User: An isoleucine on a loop between two strands marks this site on the multiple antibiotic resistance protein MarR, from Alphaproteobacteria.

The target is: MANDTIADYLVYQVARAHRRLHGELDDLLQEEGVQVEHWRVLDILSDGRGRSMGELASLVLMNHPALTKMLDKMVSNALVHRLPDINDARRVLVFITESGRALHDRIKEAVDAHDEALNRKLGKRDVARLKQILDTLDHAN

The starting 83-residue minibinder is: ESEDVRELVRYLIMLFEQAYEQGKPPFKSADEFLKYLKKAVAMAEFNVSDEILEALAKVQKNKNLSFEEVKRRFLEILKEVEQ

How do they meet?

Model: Every structure and binding outcome here is a computed prediction, with no experimental measurement behind it. That isoleucine, target I86, touches binder L15, P26, F27 and Y36. On the binder's first helix, Y11 lies against target H81, L83 and F95, while on the second, M43 covers target R82, L83, P84 and V92.

User: What does the binder substitution M43Q do in the second helix?

Model: The modelled interaction gets weaker. Glutamine keeps methionine's contacts with target R82, L83 and P84 but loses V92, suggesting that this patch prefers a nonpolar tip. Methionine stays.

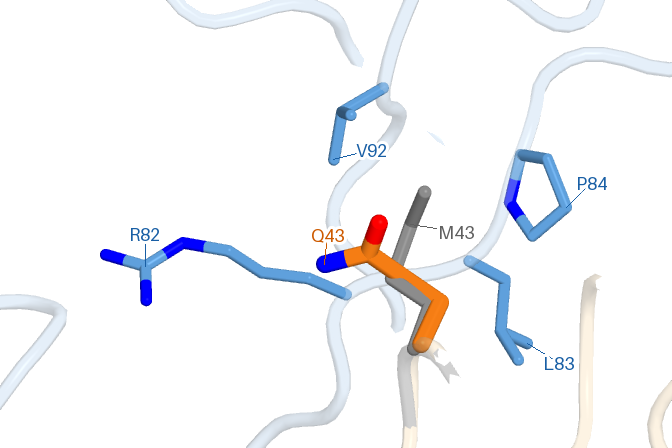
M43Q beside target R82, L83, P84 and V92, with the old side chain gray, the new one orange and target residues blue. Dashes in these pictures mark polar contacts in a single prediction; the text counts only contacts that most of the models share.

User: And F46L, in the loop after that helix?

Model: Predicted binding is improved, making this the best design so far. Phenylalanine rests against target H81, whereas leucine only grazes it. Binder Y11 now hydrogen-bonds to H81, and binder A40 and A44 reach target L83 and H81, respectively. The smaller residue may let its neighbors settle closer.

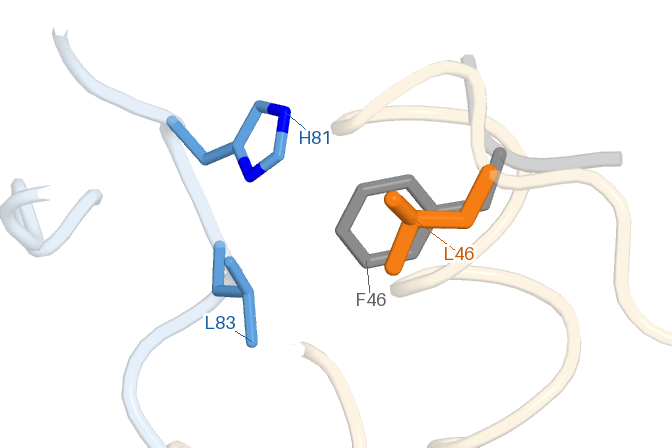
F46L with target H81 and L83.

User: Keeping L46, what about F16M in the first helix?

Model: Predicted binding is essentially unchanged, and F16 stays. Either hydrophobic side chain touches target I86, and added contacts elsewhere bring no evident benefit.

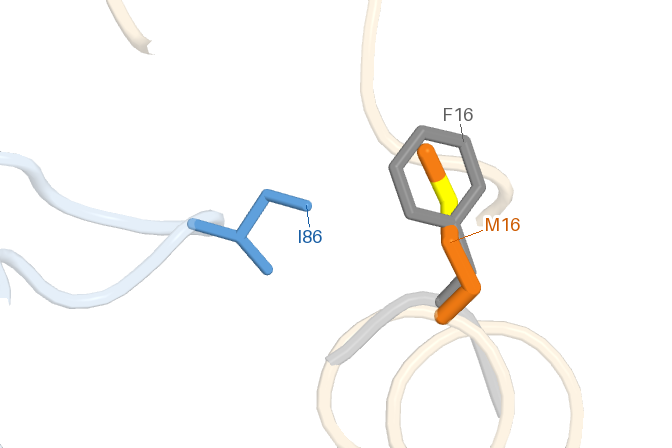
F16M next to target I86.

User: How does the neighboring L15Y fare?

Model: This candidate scores far below the best design so far. Leucine spans target I86 and F95, but tyrosine keeps only I86, and binder P26, A40 and A44 lose contacts too. The ring is probably too bulky here.

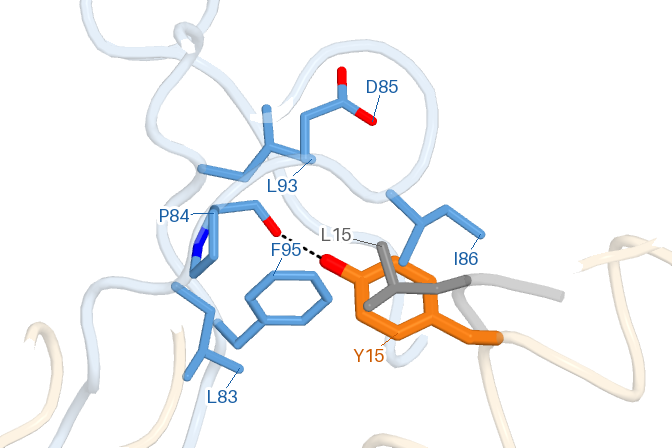
L15Y among target L83, I86, L93 and F95.

User: What about reversing a first-helix charge with E7R?

Model: Predicted binding is sharply reduced. Despite their like charges, glutamate lies against target E98 and hydrogen-bonds to its backbone, also touching T97. Arginine gives this up and merely brushes target H81. Losing that fit apparently outweighs any relief of repulsion.

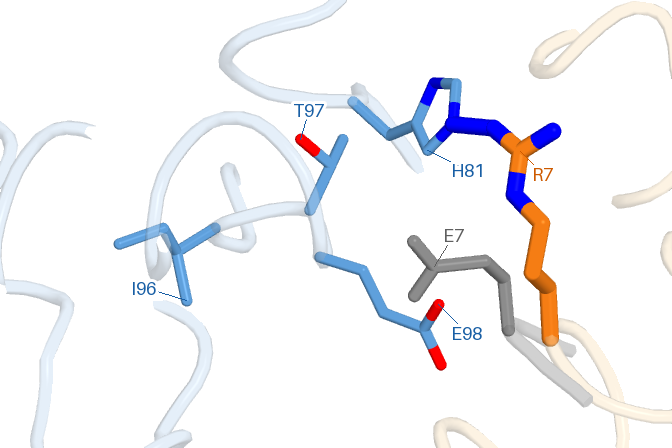
E7R with target H81, T97 and E98.

User: And R10K, which keeps its charge, one turn along?

Model: The modelled interaction gets much weaker. Lysine forms a salt bridge with target E98 but lacks arginine's hydrogen bond to the target I96 backbone. Binder Y11 also loses its bond to target H81, so the cost may come from a wider shift in the interface.

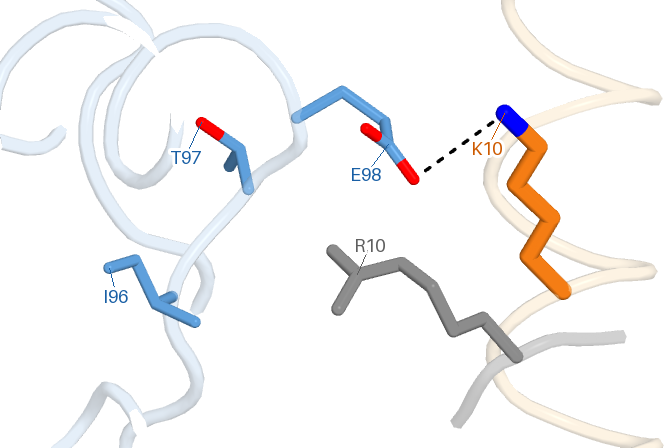
R10K beside target I96, T97 and E98.

User: Suppose R10N and L15Q in the first helix come with K39R in the second and L46F in the loop?

Model: That candidate is far inferior by the score. Binder N10 bonds to target E98 instead of I96, Q15 and R39 retain their predecessors' contacts, and F46 leans on target H81 again. Binder Y11 loses H81 altogether, which could matter, but no single substitution can be blamed.

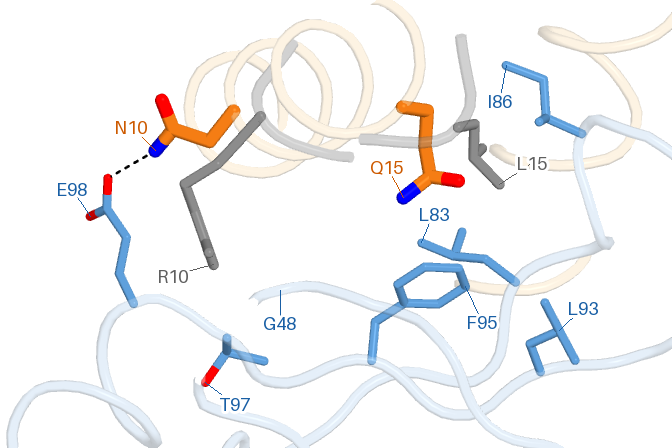
L15Q and R10N with target I86, F95, T97 and E98.

User: What does L46V do in that loop?

Model: It greatly reduces predicted binding. Both side chains hardly reach target H81, so their own contacts don't explain it. The effect may be indirect, since binder Y11 loses both its packing and its hydrogen bond with H81.

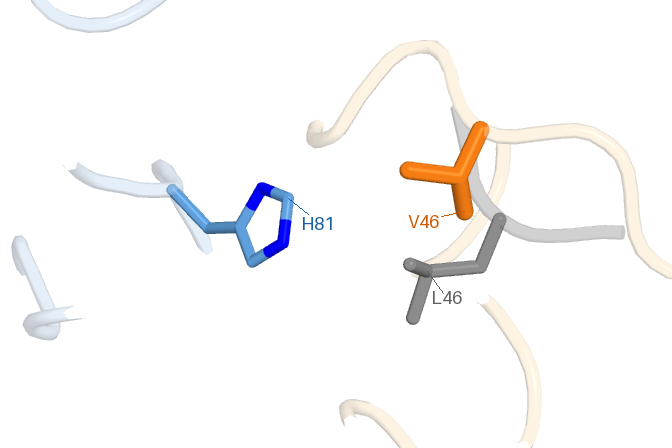
L46V near target H81.

User: How about M14R in the first helix, Y36V and M43F in the second, and L46H?

Model: Together they score far below the best design so far, and the binder cannot be placed reliably. The original residues include M14 against target G48 and R49, and Y36 and M43 around target P84. Disturbing these together may undo the fit, though their separate effects are unknown.

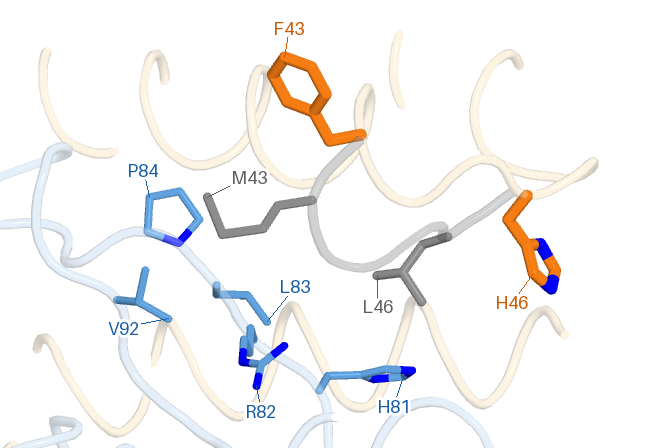
M43F and L46H laid onto the earlier design's pose, near target H81, L83, P84 and V92.

User: What if E7Q removes the charge at position 7?

Model: The candidate scores about level, so E7 stays. Glutamine preserves the packing against target T97 and E98 and the bond to the E98 backbone. Considering arginine too, shape and hydrogen bonding seem to matter more than negative charge.

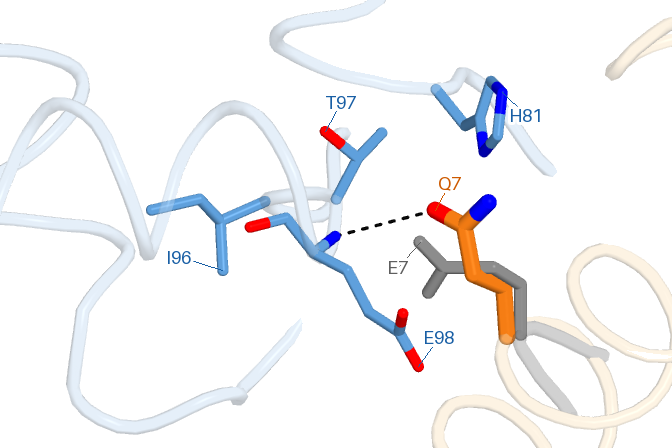
E7Q alongside target I96, T97 and E98.

User: And Y11L, in the middle of the first helix?

Model: Predicted binding is reduced. Leucine still touches target H81, L83 and F95, but cannot make tyrosine's hydrogen bonds to H81 and the I96 backbone. Binder E7 also loses its bond to target E98. Hydrophobic contact alone appears to do only part of tyrosine's job.

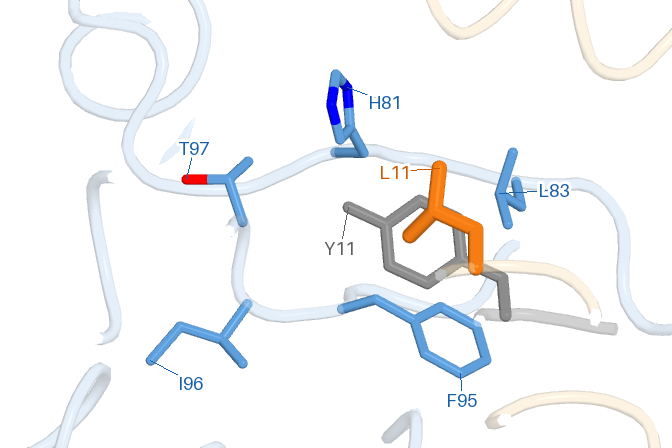
Y11L with target H81, L83, F95 and I96.

User: What happens with A40Y in the second helix?

Model: It is much inferior by the score, with no dependable arrangement for the complex. Alanine sits against target L83 and P84, where there is probably no room for an aromatic ring.

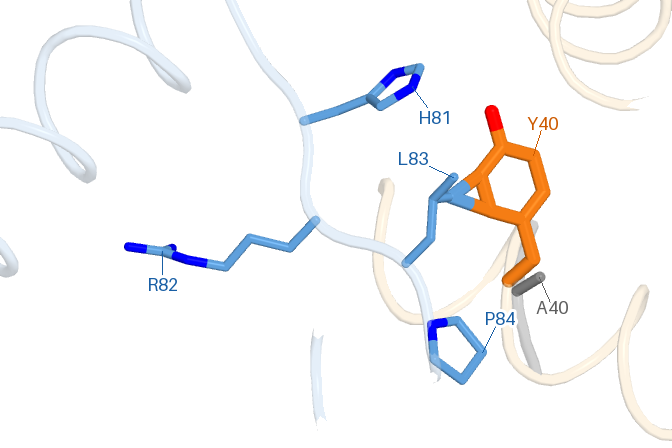
A40Y near target H81, R82, L83 and P84.

User: What about Y11T and Q18L in the first helix, plus Y36L and K39I in the second?

Model: The modelled interaction gets far weaker, and the binder's position becomes uncertain. Binder Y11, Y36 and K39 normally bond to the target backbone at I96, P84 and A89, respectively, while Q18 just skims target R49. Removing those bonding groups is a plausible cause, but none is tested alone here.

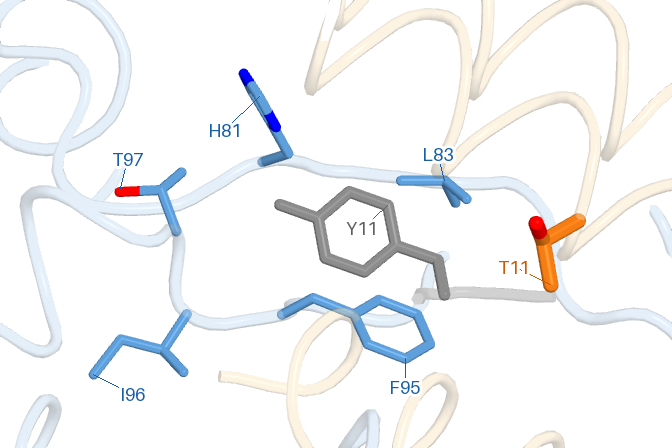
Y11T laid onto the earlier design's pose, beside target H81, L83, F95 and I96.

User: And L15Q by itself?

Model: The modelled interaction gets stronger, so Q15 joins L46 in the best design so far. Glutamine keeps leucine's contacts with target I86 and F95 and adds a hydrogen bond to the I86 backbone. Its slim chain and amide tip seem suited to a nonpolar surface with accessible backbone, a benefit hidden in the earlier combination.

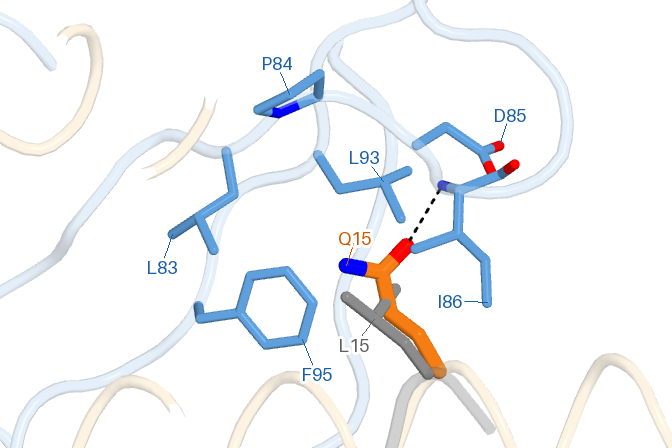
L15Q among target P84, I86, L93 and F95.

User: What comes of E1S at the terminus, E3R and M14A in the first helix, and I52V in the third?

Model: This candidate is superior by the score, and all four carry forward. Binder positions 1, 3 and 52 have no consistent target contact before or after. Methionine lies against target G48 and R49, while alanine only grazes G48 and F95. Binder R6 now reaches target E98, and Q15 gains a bond to the target P84 backbone. The helix may sit better, but the credit cannot be assigned to one substitution.

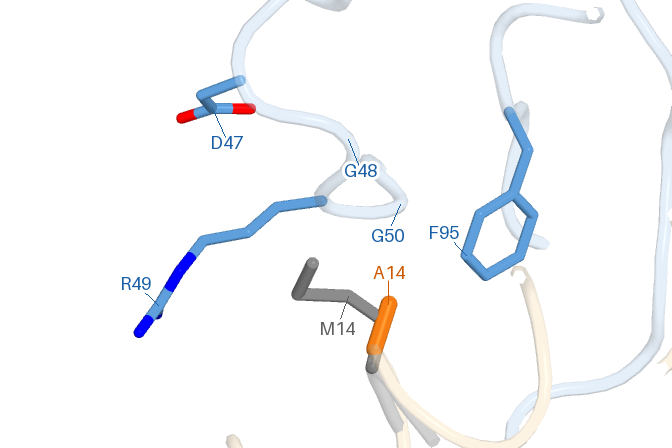
M14A with target G48, R49 and F95.

User: From there, how do Y11W, A14T, Y36L and L46T do, across the first two helices and the following loop?

Model: Predicted binding is greatly reduced. Tryptophan touches target L83, P84 and F95 without tyrosine's hydrogen bonds, and binder L36 likewise keeps its packing but loses the bond to target P84. Binder T14 scarcely meets target G48, and T46 has no lasting contact. The missing hydroxyl groups may contribute, though the effects are entangled.

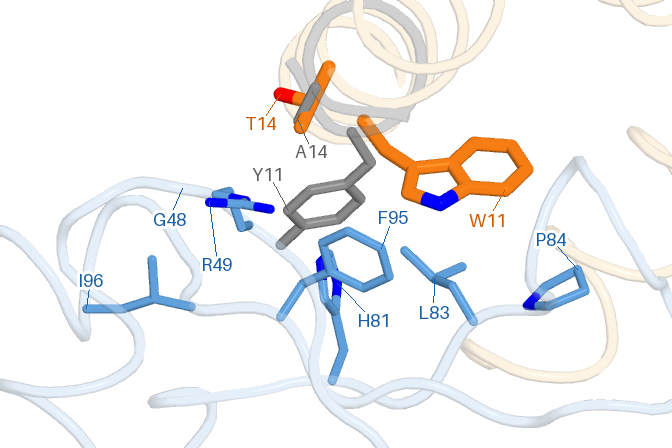
Y11W and A14T near target G48, H81, L83, P84 and F95.

User: What about A19H, late in the first helix?

Model: Predicted binding stays about the same, and A19 is retained. Alanine sits at the fringe of target I86 and N87, whereas histidine presses against I86 and hydrogen-bonds to N87. The contacts don't explain why this brings no gain.

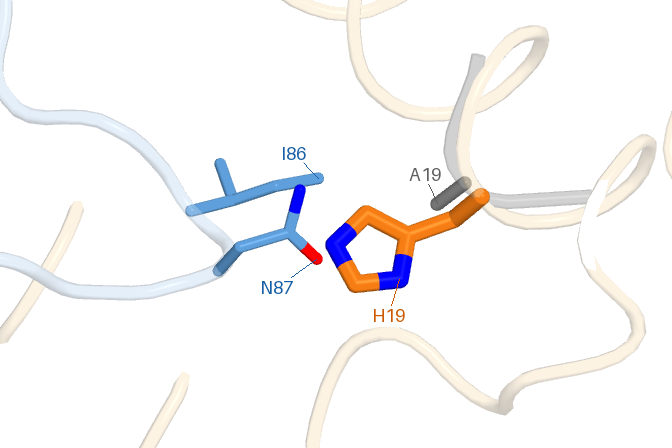
A19H beside target I86 and N87.

User: And R10S, earlier in that helix?

Model: It scores roughly even with the best design so far, so R10 stays. By now arginine only rests against target E98, without its earlier bond to I96. Serine makes no stable contact, and binder E7 replaces Y11 in bonding to target H81. Set against R10K, this suggests that the role of position 10 depends on the replacement and the surrounding design.

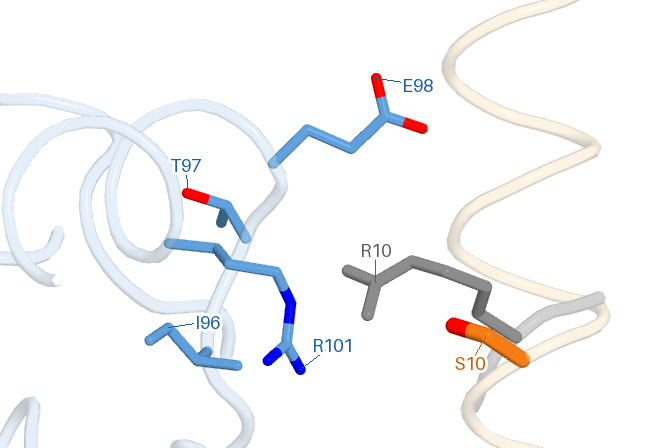
R10S with target I96, E98 and R101.

User: Which design comes out best overall?

Model: The one carrying E1S, E3R, M14A, L15Q, F46L and I52V scores far above the start, with a confidently predicted interface that includes a salt bridge from binder R6 to target E98.

Its sequence is: SSRDVRELVRYLIAQFEQAYEQGKPPFKSADEFLKYLKKAVAMAELNVSDEVLEALAKVQKNKNLSFEEVKRRFLEILKEVEQ

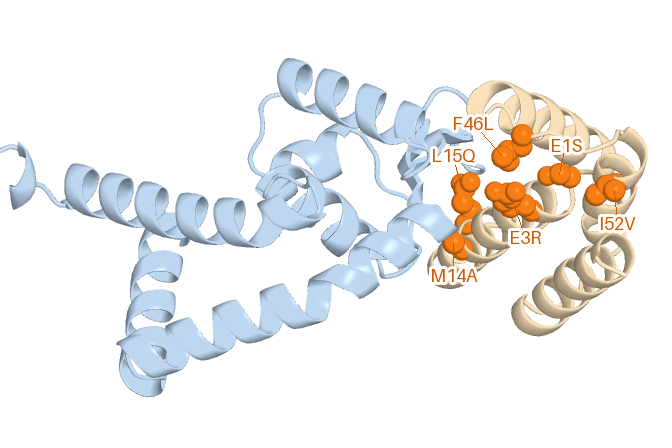
The whole final complex, with the target pale blue, the binder pale orange and side chains that differ from the start as orange spheres.

User: So what does this target want from a binder?

Model: The predictions favor close packing over target H81, L83, P84, I86 and F95, combined with hydrogen bonds to the target backbone. On the binder's first helix, that means glutamate or glutamine at 7, tyrosine at 11 and glutamine at 15, each able to pack and bond. On the second, they favor nonpolar methionine at 43 and small alanine at 40, followed by leucine at loop position 46. Binder Y36 and K39 supply further backbone bonds, though neither is tested alone, while F16, P26 and F27 surround target I86.

The predictions disfavor tyrosine's bulk at 15 or 40, arginine at 7, lysine at 10, leucine at 11, glutamine at 43 and valine at 46. Extra contacts at the rim, as at 19, need not help, whereas a residue with little contact of its own can matter, perhaps through how it seats its neighbors.